Interviewer: The surface this binder covers is a patchwork of helices and loops on shikimate kinase from Peptostreptococcaceae, and the binder is a 65-residue miniprotein.

The target sequence is MEKGKLESYNIVFAGFMGVGKTTVSSHLAKLLNREVIETDTYIVEKASMDIPSIFDKFGENHFRDLESESVAEISKKRGVIISCGGGAVIREKNVLELKESGIIIRLTATPNTVLQRVKDSNERPILNGHMNTEFIASLMEKRDNFYSNAADITISTDGKTVDEVAKECIEKSVSFIESK

The starting binder is MKKFLKELAKELKNLPEETQKEFIEALMSVPPEEREKIIKEYGYFLMIQGLPFEALLDFLKNIKK

The predicted pose of the binder on its target:
């Protein structure tokens, strides 16, 4: 019954990198039998090149334009889970479009949790050698207003299993819809 | 590659002269062979997150310590 009220809504995850968006969205997709669309992956496929190459060849504004185009296209879908890249909710237009078809859930985690997840990836060895919780916290603070303004719901991942977070997402989304 | 570095240089020149000097000092404290790689790795990381150019300066100052 609770899941049935969500059927026509997209569920949109926003938040800083390393807060658990991919893991929670993947688990929630299994619970709800829904497709997951990651905005950064969509942009890569749309551009036929990786994101560093987009920045190198065309610059940041071009990437942001591709991101906005991707959000507009994805927001036309219904009943999907959307995992947003960290910058996708900076432009107000993107936020408005995402809210027209869905509910924006901001996931949060402590700076220490984010740092540990970034270090565990080992994708960027130079970053890992120079990152600390104070630096991560300062970056998270610079984005806080954008995520706060975009979110319909905010859910902490701290001290919770992925399943607990996903079930909280469902519960709070149903409550959000009913309060409208 | 060249577009990103040109945008970075343009943003830097719009900052106060003292801040420009701080950026250059911080960058020069990095071994020459690593400078471009550090700027690109951190620049891409920050830009993907939509973080402002000033965050790169803060990172470079943090390395200097």
């Amino acid at each position: 019954m609770e899941k049935g009220k969500l059927e026509s809504y997209n569920i949109v995850f926003a938040g800083f990198m390393g807060v658990g968006k991919t893991t929670v969205s993947s688990h929630l997709a299994k619970l709800l039998n829904r497709e997951v669309i990651e905005t950064d992956t969509y942009i890569v496929e749309k551009a036929s090149m990786d994101i560093p190459s987009i920045f190198d060849k065309f610059g940041e504004n071009h990437f942001r334009d591709l991101e906005s185009e991707s959000v507009a296209e994805i927001s036309k879908k219904r009943g999907v889970i959307i995992s947003c890249g960290g910058g996708a909710v900076i432009r107000e237009k993107n936020v408005l479009e995402l809210k027209e078809s869905g509910i924006i859930i901001r996931l949060t985690a402590t700076p220490n949790t984010v740092l540990q997840r970034v270090k565990d990836s080992n994708e960027r060895p130079i970053l890992n050698g120079h990152m600390n919780t104070e630096f991560i916290a300062s970056l998270m603070e610079k984005r806080d207003n954008f995520y706060s303004n975009a979110a319909d719901i905010t859910i902490s991942t701290d001290g919770k299993t992925v399943d607990e977070v996903a079930k909280e997402c469902i519960e709070k989304s149903v409550s959000f819809i009913e309060s409208k | 590659m060249k577009k990103f570095l040109k945008e970075l240089a343009k943003e830097l020149k719009n900052l106060p002269e003292e801040t420009q000097k701080e950026f250059i000092e911080a960058l020069m404290s990095v071994p020459p062979e690593e400078r471009e790689k550090i700027i690109k790795e951190y620049g891409y990381f920050l830009m993907i997150q939509g973080l402002p150019f000033e965050a790169l300066l803060d990172f470079l100052k943090n390395i200097k310590k």

What is that surface like?

Designer: It mixes hydrophobic and charged side chains with glycine-containing loops. Every structure and every change in binding discussed here is computed, not measured. The starting binder has no reliably predicted placement on the target.

Interviewer: Round one is M to F at position 47, in the binder's third helix. What happens?

Designer: Predicted affinity is essentially unchanged. The binder does settle into a position, with F47 against the target's F55 and E60 and its backbone hydrogen-bonded to R64. That brings no overall gain, so we keep the starting design.

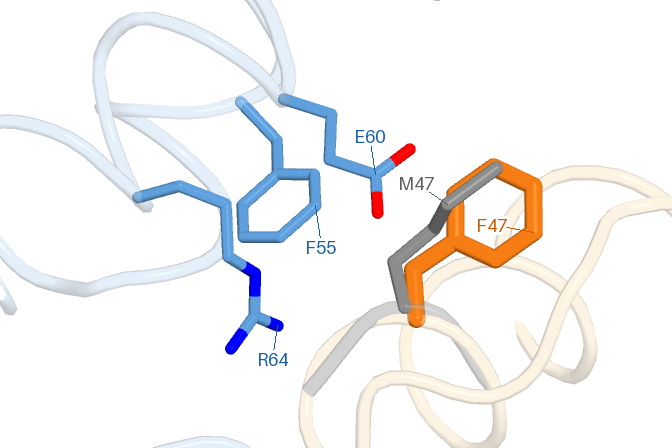
M to F at position 47 beside the target's F55, E60 and R64, with the old side chain gray, the new one orange and target residues blue. These views use one predicted model apiece and draw its polar contacts as dashes; a bond that most other predictions lack is treated as absent in the text.

Interviewer: What about A to W at position 55 with I to T at position 63, both in helix four?

Designer: The pair is computed to be unfavorable and is dropped. One mutation adds bulk and the other polarity, but with the placement still uncertain, no contact explains the result.

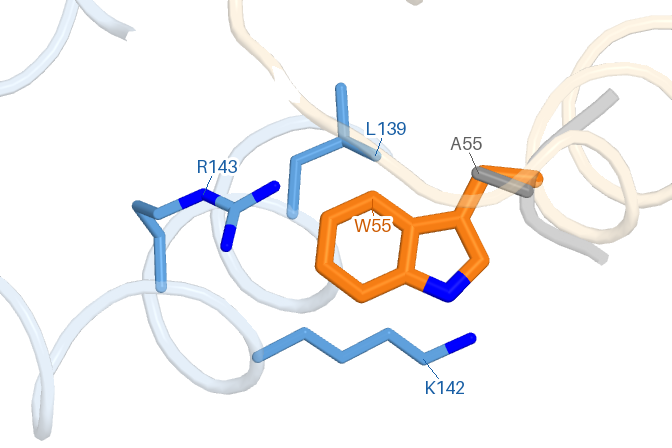
A to W at position 55, with the target's L139, K142 and R143.

Interviewer: And I to T at position 63 with L to M at position 46, in helix three?

Designer: This pair is about neutral for predicted binding, and is not kept. The placement remains unresolved. Since T63 appears in both pairs, W55 may be the earlier liability, though neither is tested alone.

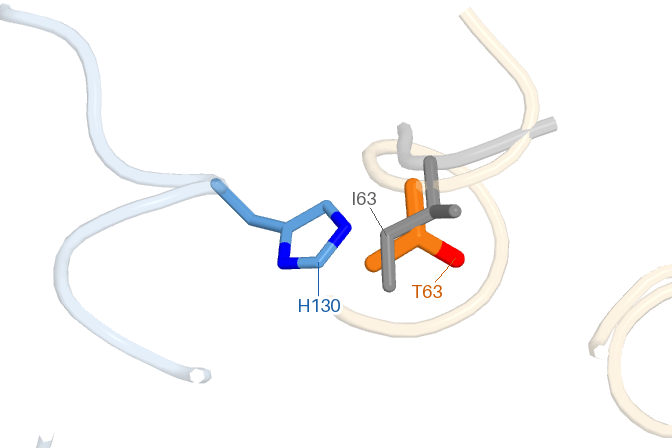
I to T at position 63, with the target's H130.

Interviewer: In helix one, what comes of K to E at position 3 plus E to D at position 7?

Designer: Predicted binding hardly moves. The binder's E3 lies against the target's K57 and F58 and shares a backbone hydrogen bond with D56, while D7 bonds to the backbone of the target's E60. The starting design still stands.

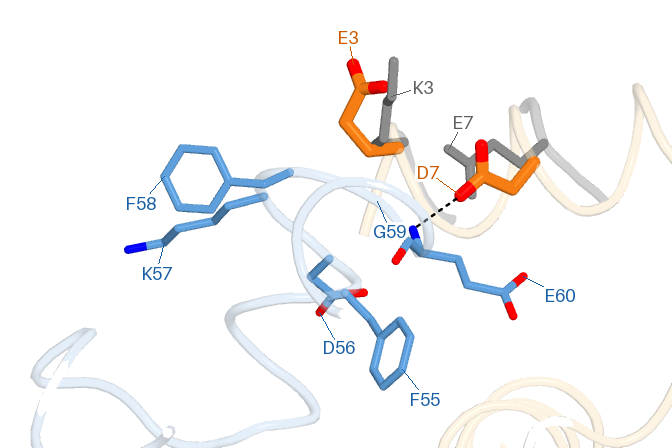
K to E at position 3 and E to D at position 7, with the target's stretch from F55 to E60.

Interviewer: How does F to D at position 59, in helix four, fare?

Designer: It gives a poorer predicted binder, so F59 stays. Trading an aromatic ring for a small charged group could cost hydrophobic packing, but neither version has a dependable placement to show that.

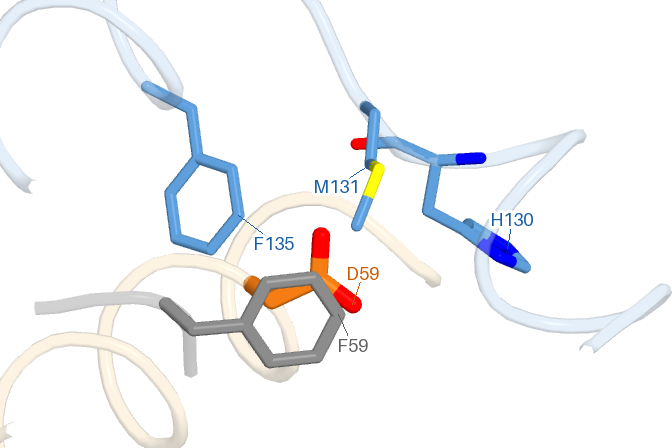
F to D at position 59, with the target's H130, M131 and F135.

Interviewer: Then Q to I at position 49, in helix three?

Designer: That is predicted to weaken binding and is discarded. Isoleucine is branched and has no polar tip, but with the binder's position unresolved, the cause is unclear.

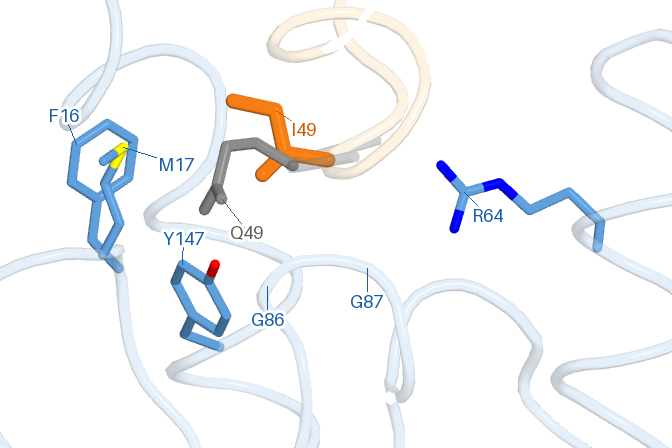
Q to I at position 49, with the target's F16, M17, R64, G86, G87 and Y147.

Interviewer: Suppose we take Q to E at position 49, alongside K to E at position 3?

Designer: Predicted affinity stays about level, and neither is adopted. Glutamate preserves glutamine's shape, which may suit position 49 better than isoleucine does. The second mutation and another uncertain placement make that tentative.

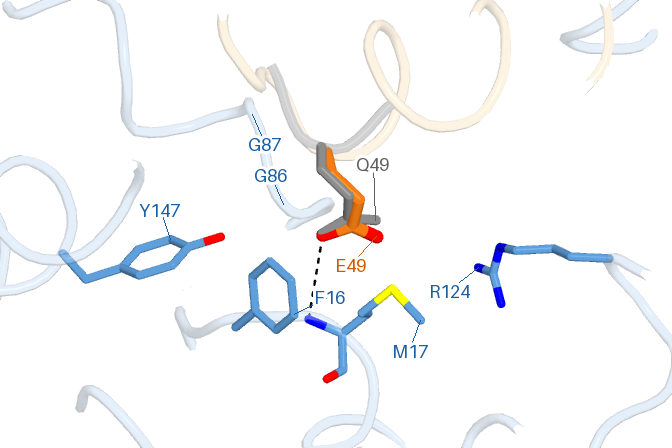
Q to E at position 49, with the target's F16, M17, G86, G87, R124 and Y147.

Interviewer: What does Y to V at position 42, also in helix three, do?

Designer: The modelled interface improves, making this the best design so far. The binder now has a defined position, with V42 against the target's L127. A compact hydrophobic side chain plausibly lets the helix settle beside that loop, where tyrosine may be too large.

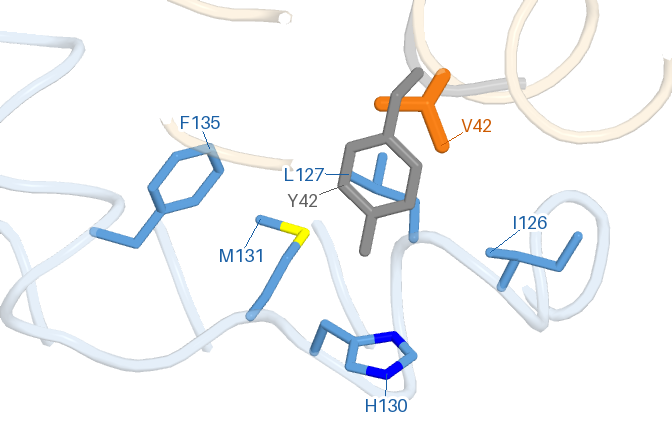
Y to V at position 42, with the target's I126, L127, H130, M131 and F135.

Interviewer: With V42 in place, how about M to L at position 47?

Designer: Predicted affinity decreases, and M47 is retained. Leucine preserves methionine's contacts with the target's F55 and R64 and adds E60. Elsewhere the binder's L46 and L51 gain packing, but its F4 leaves the target's F55, E41 leaves P125, and Q49 loses a backbone hydrogen bond to G87. The cost seems to come from a shifted fit. Bulk alone is an unlikely cause, since phenylalanine is neutral in the starting design.

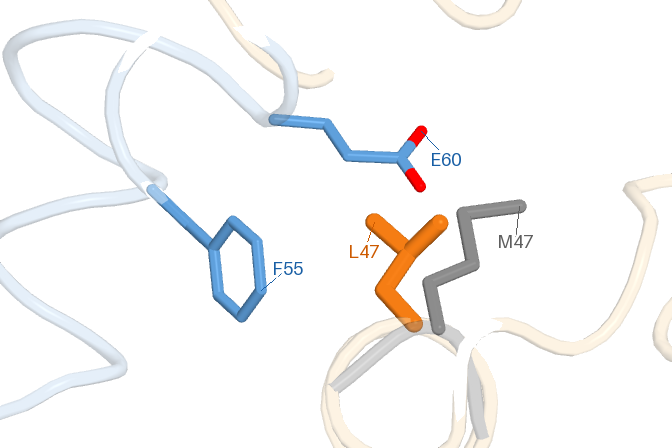
M to L at position 47, with the target's F55 and E60.

Interviewer: And K to I at position 37, in the same helix?

Designer: The modelled interface deteriorates, so we keep lysine. K37 only grazes the target's I126, whereas isoleucine rests against it, and the binder's L46 and L51 again gain contacts. However, the binder's F59 loses I126, F4 loses the target's F55, and the bond from Q49 to G87 disappears. A sensible local hydrophobic contact apparently costs more across the interface than it earns.

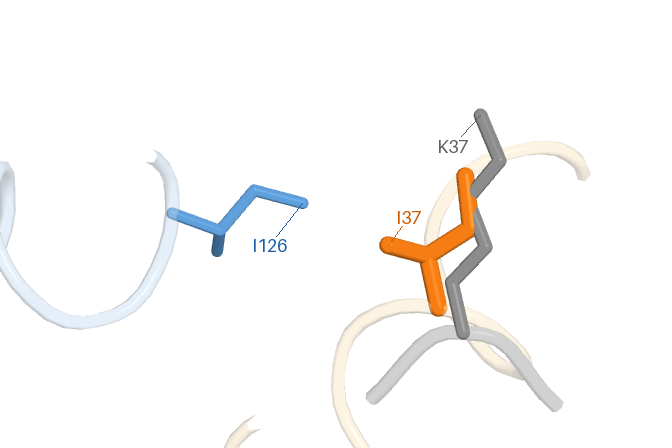
K to I at position 37, with the target's I126.

Interviewer: What follows from K to E at position 3 together with I to V at position 63?

Designer: The combination is predicted to strengthen binding, and both mutations carry forward. Binder position 3 touches the target's F58 before and after, and position 63 likewise stays on H130, so the contacts don't explain the gain. Glutamate might suit the target's nearby K57, but neither mutation can take the credit alone.

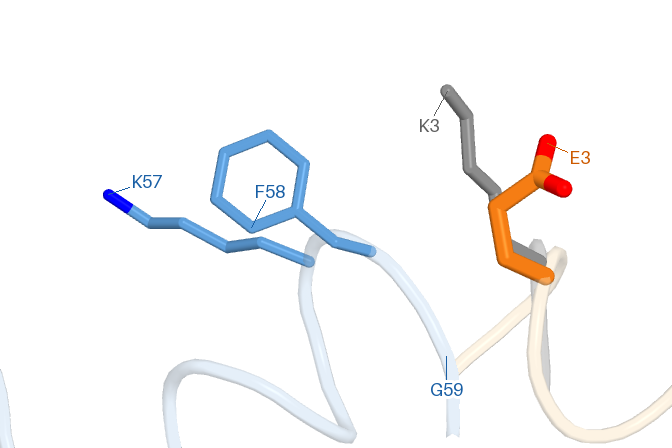
K to E at position 3, with the target's K57, F58 and G59.

Interviewer: Now E to D at position 7, on its own?

Designer: Against the best design so far, it is computed to be unfavorable. The binder's E7 lies along the target's G59, E60 and N61, hydrogen-bonding to the backbone of E60 and N61 and to the N61 side chain. Aspartate retains only the bond to E60. Glutamate's extra reach appears worth having despite the like charge of E60, so it stays. Round four may hide this cost because it also changes position 3 and starts from a poorly placed binder.

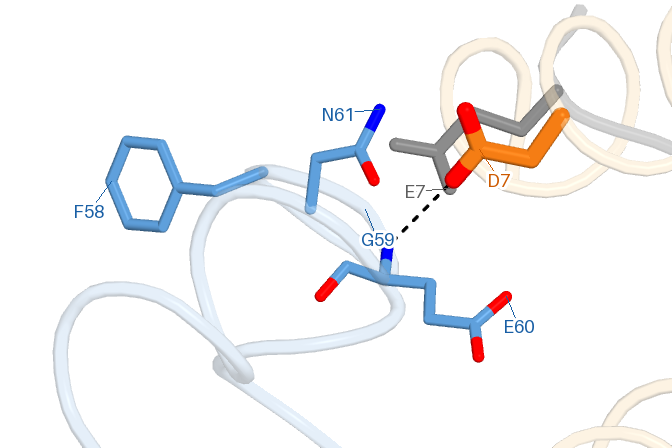
E to D at position 7, with the target's F58, G59, E60 and N61.

Interviewer: What about I to G at position 48, in helix three?

Designer: This is a better predicted binder and becomes the best design so far. Isoleucine sits against the target's I51, F55 and F63; glycine gives all that up but keeps the backbone hydrogen bond to R64. The binder's M47 also loses the target's F55, while E3 gains G59. Lost packing would not normally help, so the contacts offer little explanation. Perhaps glycine relieves crowding or eases the turn at the helix end.

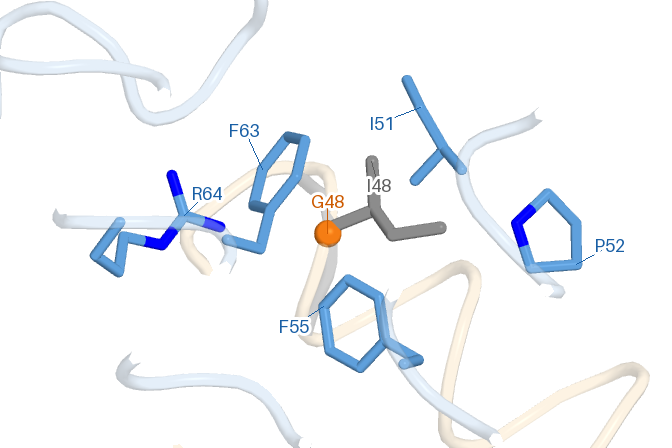
I to G at position 48, with the target's I51, P52, F55, F63 and R64.

Interviewer: And N to E at position 62, in helix four?

Designer: Predicted affinity increases, and the mutation is kept. Asparagine just brushes the target's H130 and F135. Glutamate hydrogen-bonds to N132 and lies against F135, so its longer side chain probably helps by reaching a polar partner while its stem covers the ring.

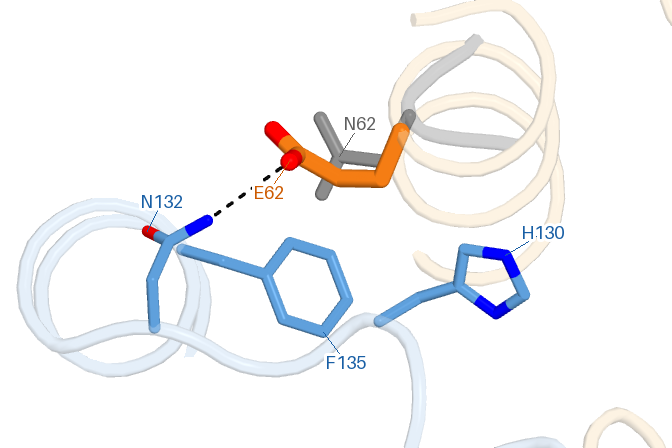
N to E at position 62, with the target's H130, N132 and F135.

Interviewer: How does Y to W at position 44, in helix three, turn out?

Designer: It is predicted to weaken binding sharply and is rejected. Y44 nestles against the target's P52, F55 and D56 and hydrogen-bonds to D56. Tryptophan keeps P52 and F55 but loses D56. The binder's E7 also loses its packing and side-chain bond with N61, and E41 leaves P125, despite new contacts from the binder's M1, L46 and M47. Tyrosine's hydroxyl and narrower ring both seem to matter.

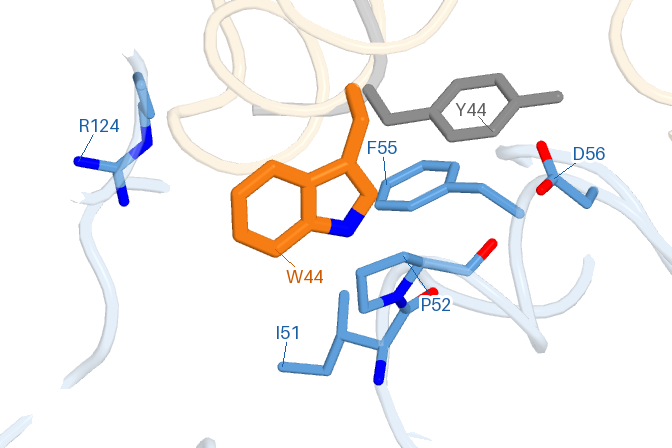
Y to W at position 44, with the target's I51, P52, F55, D56 and R124.

Interviewer: Which design comes out best overall?

Designer: The one from round fourteen, a far better predicted binder than the start, with a confidently modelled interface. It carries E3, V42, G48, E62 and V63.

Its sequence is MKEFLKELAKELKNLPEETQKEFIEALMSVPPEEREKIIKEVGYFLMGQGLPFEALLDFLKEVKK

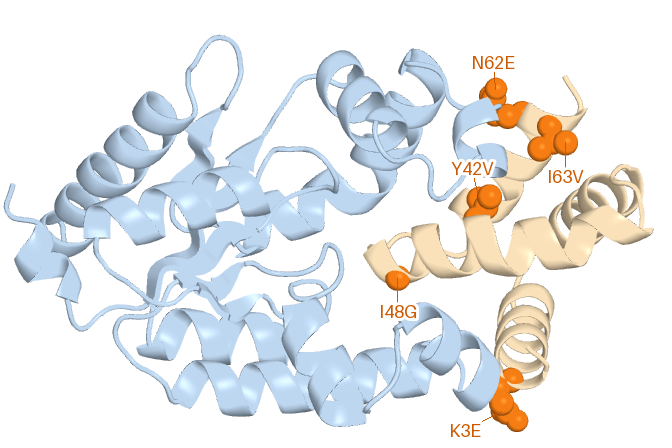
The whole final complex, with the target pale blue, the binder pale orange and side chains that differ from the start as orange spheres.

Interviewer: So what does this target want from a binder?

Designer: The predictions favor hydrophobic cover for the target's I126 and L127, supplied by the binder's compact V42 and aromatic F59, with help from I38 and F45. The target's F55 is covered by the binder's F4, Y44 and M47, which touches it again in the final model.

They also favor polar groups with the right reach: the binder's Y44 to the target's D56, E7 to N61, and E62 to N132. The binder's D58 forms a salt bridge with K142, though that is never varied. Around the end of helix three, the binder's backbone bonds to the target's R64, G87 and R143, and glycine is preferred to isoleucine at position 48.

In the binder, the predictions argue against tryptophan at 44, aspartate at 7 or 59, leucine at 47, and isoleucine at 37 or 49. Extra hydrophobic contact is worth little here if it displaces the surrounding packing and hydrogen bonds.